# Nanobody variants against a KTSC domain-containing protein

The target is a KTSC domain-containing protein.

Target sequence: MPLASTPASLSAAQARAESIGYLALAYTGKRLLLQIRHSATGHYIGTADDDGPVSRESVEYFRSHQAANHALTTGRWQQRLEP

Starting nanobody, numbered sequentially along the chain: QVQLQESGGGLVQPGSSLRLSCAASGFTFDEYAMHWVRQAPGKGPEWVSIIMASGGITNYATSVKGRFSISRDNPSKTLYLQMNSLRPEDSAVYYCARPKSRYDIFIDGGEYFDYRGQGTQVTVSS

All structures and binding effects described here are computed rather than measured, with each mutant judged by the interface of its modelled complex.

## The central stretch of CDR3

The first mutant carries D104Q, at a CDR3 aspartate that rests against target P53. The mutation is predicted to strengthen binding greatly, and this mutant becomes the parent sequence, on which subsequent mutants are built and against which they are compared. Glutamine keeps the same contact, while binder W47, I50 and F106 gain contacts with target E82, P83 and P53, respectively. Removing a negative charge probably suits a target surface that includes the acidic D49 and D51.

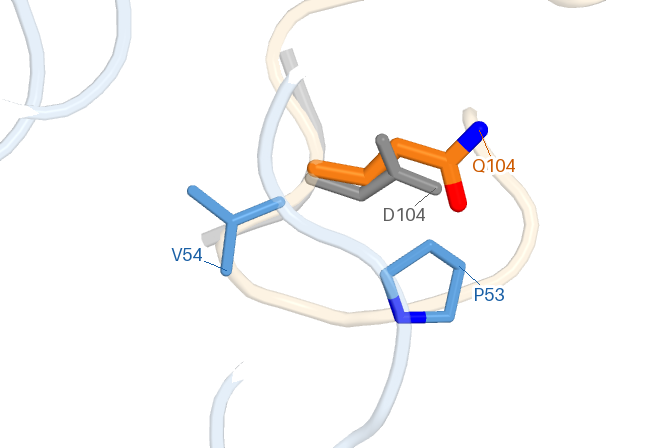
D104Q beside target P53 and V54, with the old side chain in gray, the new one in orange and target residues in blue. Here and below, any dashes link polar atoms that lie close in one sampled model; the discussion ignores those that don't recur across predictions.

Y103W/F106W enlarges two aromatic residues. In the parent sequence, Y103 touches target K30, and F106 lies across target Y44 and the strand from P53 to R56. Predicted binding is essentially unchanged, and neither mutation is kept. The tryptophans preserve these contacts, with W103 also reaching target T28 and W106 target P83. Both sites appear to have room for a larger ring, although the added surface brings no net benefit.

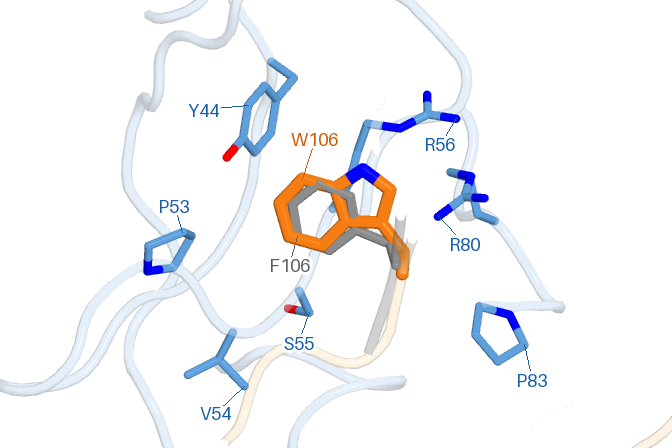
F106W among target Y44, P53 to R56, R80 and P83.

I105Y replaces an isoleucine that sits against target L23, Y27 and S55 and forms a main-chain hydrogen bond with the backbone of target V54. A large weakening of binding is predicted, so I105 stays. The mutant cannot be placed reliably on the target, which leaves its contacts unknown. One plausible explanation is that tyrosine is too bulky for this space between helix and strand, and disturbs the backbone pairing.

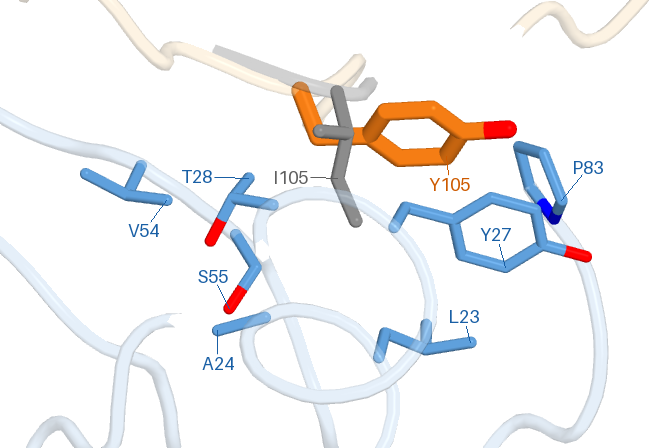
I105Y with target L23, A24, Y27, T28, V54, S55 and P83.

## Around the target helix

In CDR2, N59E alters an asparagine that lies against target Y27 and hydrogen-bonds to it. The mutation has little predicted effect on binding and is not carried forward. Glutamate keeps both interactions and reaches target P83, but binder I50 and M52 lose contact with target Y27. The gain and the losses may offset each other.

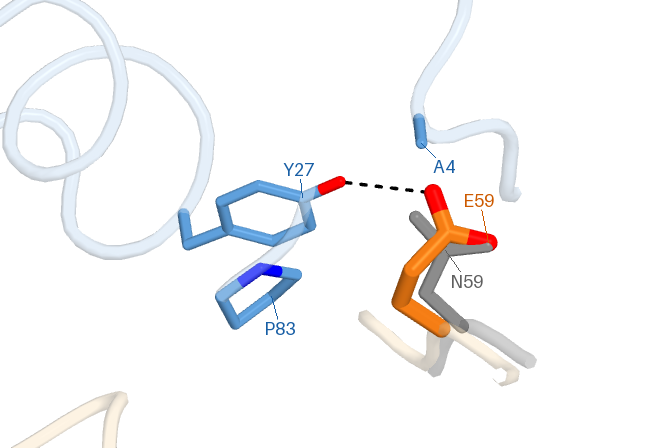
N59E shown with target A4, Y27 and P83.

Y103F removes the hydroxyl from the CDR3 tyrosine that touches target K30. Binding is predicted to stay about the same, and the parent sequence is retained. Phenylalanine contacts target T28 as well as K30, while binder W47 and I50 separate from target E82 and Y27. The hydroxyl therefore seems dispensable.

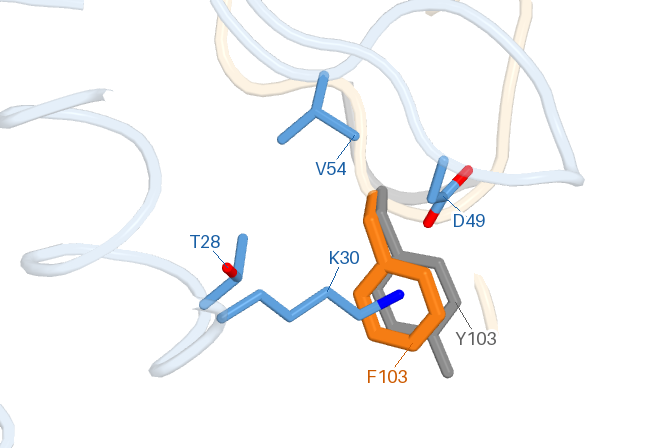
Y103F near target T28, K30, D49 and V54.

## CDR3 along the target strands and adjoining loops

G109E adds a side chain where glycine only grazes target T41. This mutation is predicted to strengthen binding and joins D104Q in the parent sequence. The glutamate forms a salt bridge with target R56 and leans on target Y61. Elsewhere, binder I105 gains packing against target V54, and binder R102 loses some of its contact with target D51. The charge pair may help, but the benefit could also come from replacing a flexible glycine and so restraining the loop.

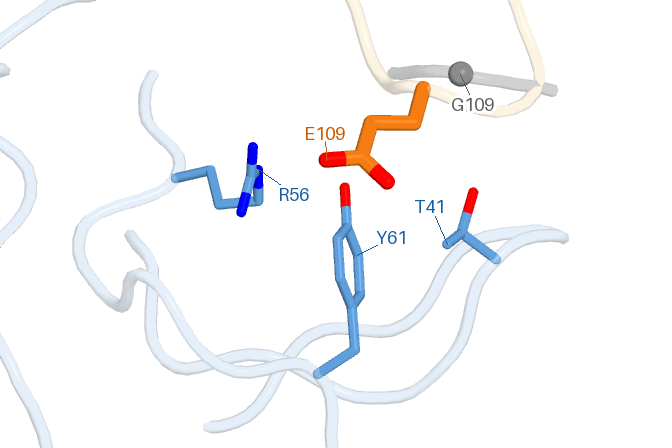
G109E with target T41, R56 and Y61.

F106Y adds a hydroxyl to the ring that covers target Y44 and P53 to R56. Weaker binding is predicted, and F106 is retained. Tyrosine hydrogen-bonds to target Y44 and still touches V54, S55 and R56, but its close packing against Y44 and P53 is gone. Accommodating the hydroxyl probably shifts the ring out of a better nonpolar fit.

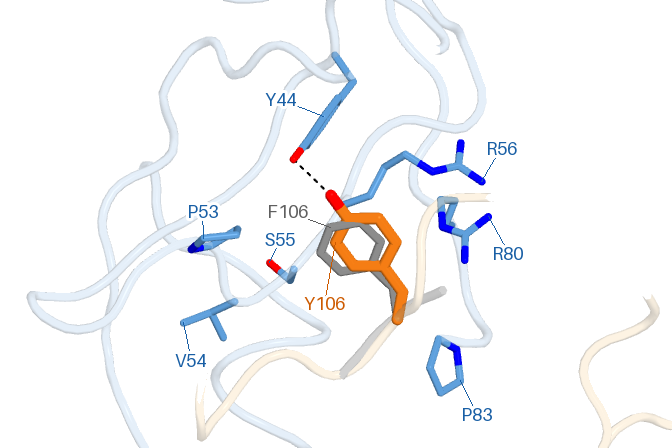
F106Y alongside target Y44, P53 to R56, R80 and P83.

E109L puts a nonpolar residue in place of the glutamate that pairs with target R56 and touches target Y61. Predicted binding holds level, and the parent sequence keeps E109. Leucine makes only a glancing contact with target T41. Since the salt bridge can be lost without evident cost, the earlier gain more likely reflects the removal of glycine than the charge.

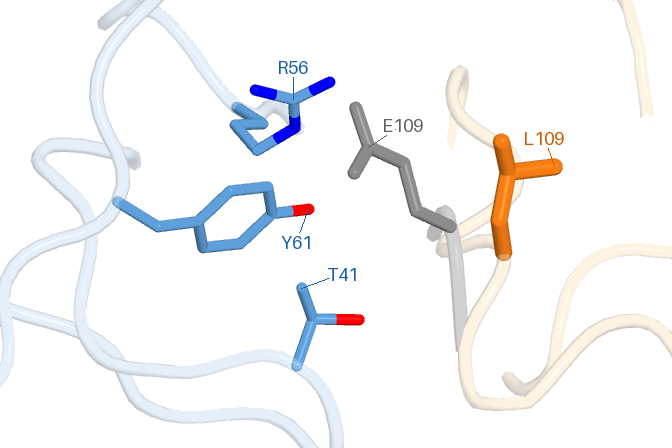
E109L shown with target T41, R56 and Y61.

E109W/G110N changes the same glutamate together with the next residue, a glycine whose backbone hydrogen-bonds to target T41. The pair is predicted to neither strengthen nor weaken binding appreciably and is set aside. W109 finds no consistent partner, whereas N110 hydrogen-bonds to target T41 and touches A40. Binder E111 also engages target A40, and binder S101 meets target P53. This part of CDR3 appears to accept several arrangements.

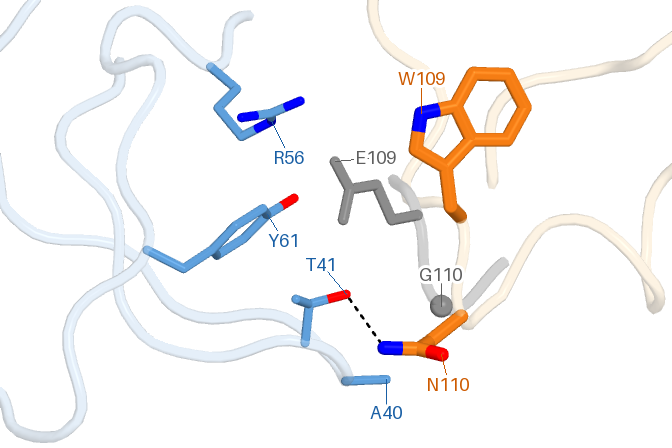
E109W/G110N near target A40, T41, R56 and Y61.

F106V/D108S shortens two side chains: the phenylalanine over target Y44 and P53 to R56, and an aspartate that hydrogen-bonds to target S39, T41 and Y61. Together they are predicted to weaken binding sharply, and neither is kept. V106 pairs with the backbone of target V54 and touches S55 and R56, but leaves Y44 and P53. S108 merely brushes target S39. Despite a new salt bridge between binder K65 and target E82, the lost ring packing, the lost hydrogen bonds or both probably dominate.

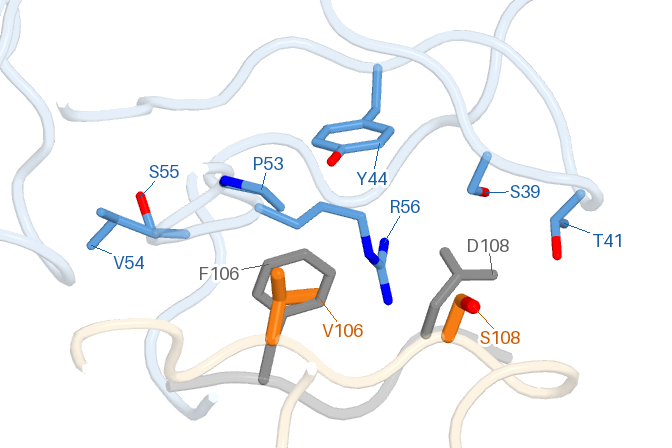
F106V/D108S with target S39, T41, Y44 and P53 to R56.

I57L/D108N makes two conservative changes, at a CDR2 isoleucine touching target Y27 and at the aspartate bonded to target S39, T41 and Y61. Predicted binding is far weaker, so the parent sequence stands. L57 still touches target Y27. N108 contacts target S39 but keeps a hydrogen bond only to Y61, and binder E109 loses its salt bridge with target R56. A carboxylate probably suits this cluster of hydroxyls better than an amide does, although a contribution from I57L cannot be excluded.

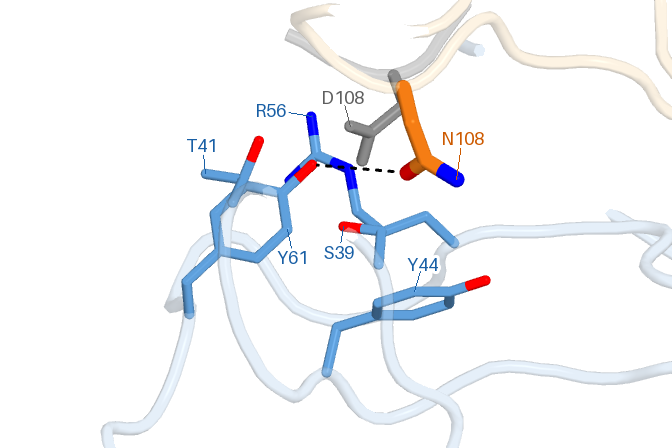
D108N among target S39, T41, Y44, R56 and Y61.

F106V alone removes the ring from target Y44 and P53 to R56 while leaving binder D108 intact. It is predicted to weaken binding greatly and is discarded. Here valine has only a marginal contact with target R80, and binder W47, I50 and I105 each lose some packing. F106V could thus account for the F106V/D108S result by itself, leaving the cost of D108S unresolved.

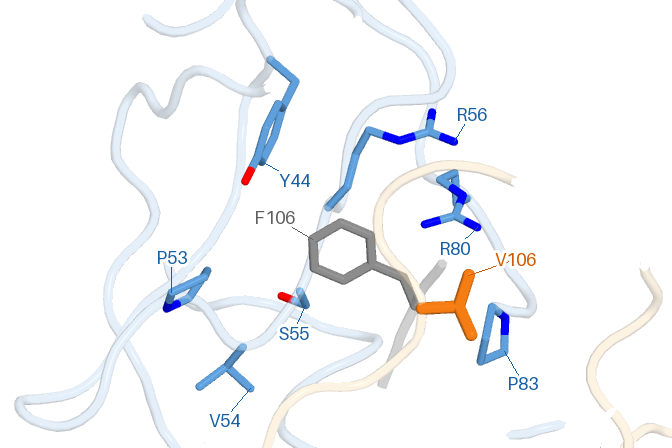
F106V with target Y44, P53 to R56, R80 and P83.

F106S places a small polar residue where the ring meets that same patch. The prediction is again much weaker binding, and F106 remains. Serine hydrogen-bonds to the backbone of target V54 and R56 and touches S55 and R56, but reaches neither Y44 nor P53. These polar bonds apparently cannot replace the burial of a broad nonpolar surface.

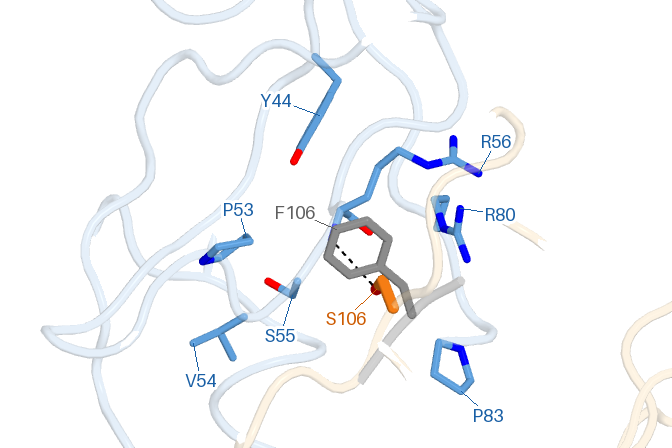
F106S beside target Y44, P53 to R56, R80 and P83.

## Contacts across CDR2 and CDR3

N59S/E109L changes the asparagine bonded to target Y27 and the glutamate that contacts target R56 and Y61. No appreciable change in binding is predicted, and the pair is not adopted. Serine preserves both the hydrogen bond and the packing with target Y27, while leucine has no persistent target contact. Asparagine, glutamate and serine all supply that bond from position 59, which may explain its tolerance.

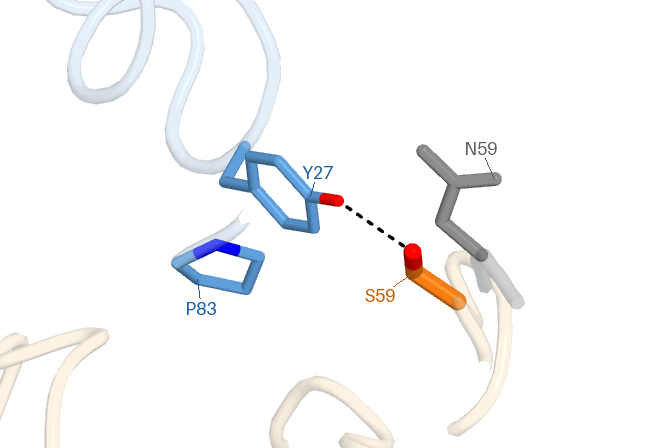
N59S next to target Y27 and P83.

F106D introduces a negative charge in place of the ring spanning target Y44 and P53 to R56. The mutation is predicted to weaken binding and is not kept. Aspartate touches target S55 and P83, hydrogen-bonds to the R56 backbone and forms a salt bridge with R80. That charge pair may partly offset the missing ring, which would explain a smaller penalty than with valine or serine.

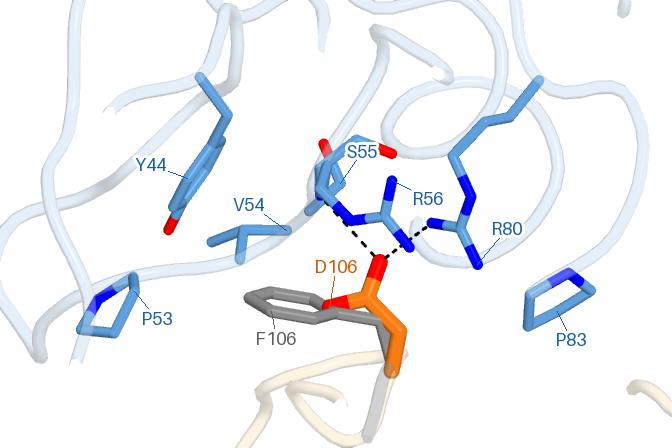
F106D among target Y44, P53 to R56, R80 and P83.

S54D/Y103H alters a CDR2 serine with no regular target contact and the CDR3 tyrosine, which in the current parent sequence touches target D51. Stronger binding is predicted, and both mutations enter the parent sequence. H103 hydrogen-bonds to target D49 and lies against D49 and D51, while binder D54 still has no consistent partner. Binder S101 and E111 gain contacts with target P53 and A40, and binder E109 gives up its salt bridge. Histidine, a compact hydrogen-bond donor, plausibly suits the acidic patch, but neither mutation is tested alone, so the credit belongs to the pair.

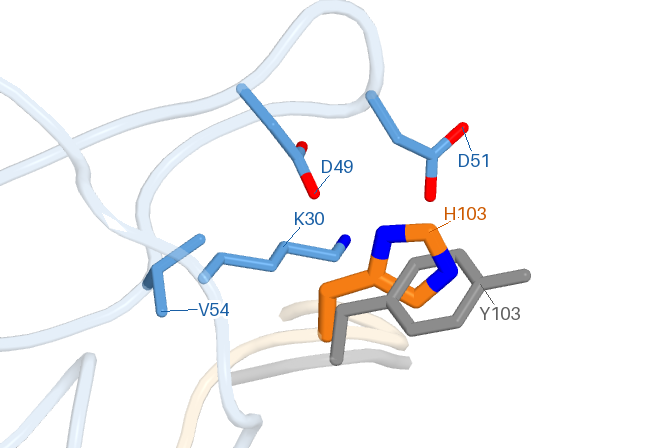
Y103H with target K30, D49, D51 and V54.

I57K/F106M puts flexible side chains in place of the isoleucine on target Y27 and the phenylalanine on target Y44 and P53 to R56. Binding is predicted to weaken substantially, and both mutations are dropped. K57 still touches target Y27, but M106 reaches only target V54 and S55. Binder H103, G110 and E111 also lose contacts. The reduced coverage resembles that of other non-aromatic residues at position 106, although the lysine may add to the large penalty.

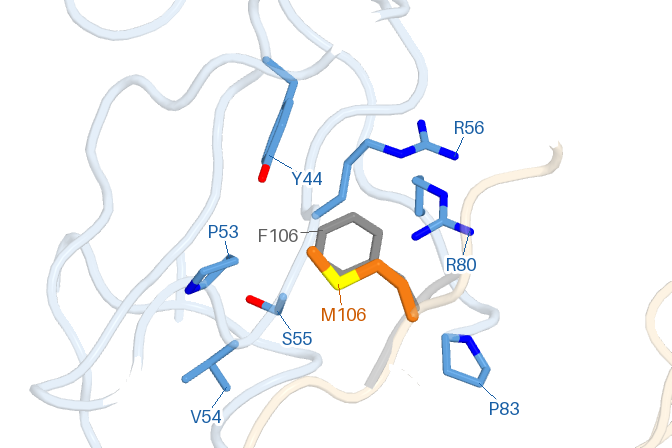
F106M alongside target Y44, P53 to R56, R80 and P83.

Q104E/E109L changes the glutamine resting on target P53 and a glutamate that now only skims target T41. This combination is predicted to weaken binding and is not retained. E104 stays on target P53 and L109 has no lasting contact, but binder S101 and F106 separate from target P53, and binder G110 loses its bond to target T41. Because E109L was neutral in an earlier parent sequence, the restored negative charge at position 104 is the likelier cause, in keeping with the D104Q result.

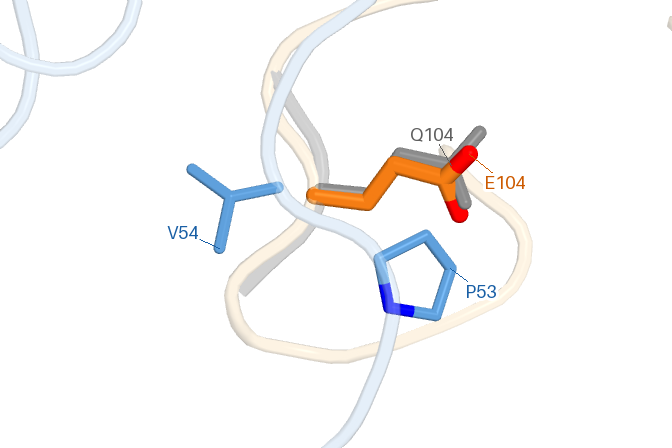
Q104E beside target P53 and V54.

## The interface as a whole

The best-ranked design carries S54D/Y103H/D104Q/G109E. Its interface is modelled with confidence, and it is predicted to bind far more strongly than the starting nanobody.

Final sequence: QVQLQESGGGLVQPGSSLRLSCAASGFTFDEYAMHWVRQAPGKGPEWVSIIMADGGITNYATSVKGRFSISRDNPSKTLYLQMNSLRPEDSAVYYCARPKSRHQIFIDEGEYFDYRGQGTQVTVSS

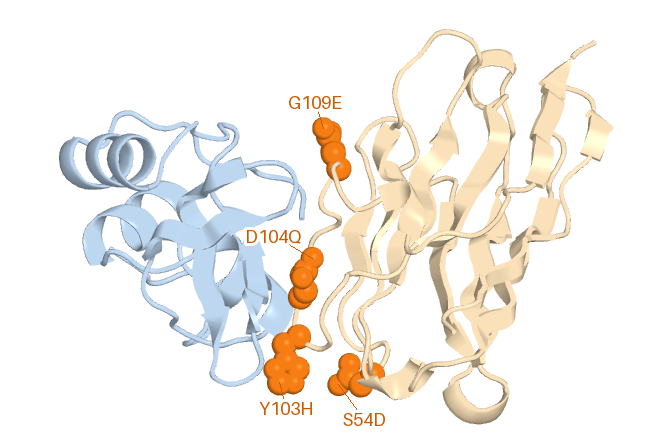
The final complex, with the target in pale blue, the binder in pale orange and the side chains of S54D/Y103H/D104Q/G109E as orange spheres.

The predictions favor an interface carried by CDR3, with binder I105 and F106 at its center. Isoleucine at 105 fits against target L23 and Y27 while its backbone pairs with target V54. Position 106 is best served by a largely nonpolar aromatic ring covering target Y44 and P53 to R56: phenylalanine, or apparently tryptophan. Around this core, the models favor neutral glutamine at 104 and probably aspartate at 108, facing the hydroxyls of target S39, T41 and Y61. Histidine at 103, facing target D49 and D51, is favored in combination with S54D.

Binder I50, M52, I57 and N59 surround target Y27, and framework W47 meets target E82 and P83. Position 59 accepts several hydrogen-bonding side chains, and position 109 accepts varied replacements for glycine without needing a salt bridge. The predictions argue against tyrosine at 105 or 106, non-aromatic residues at 106, a negative charge at 104 and, on the evidence of double mutants only, loss of the carboxylate at 108.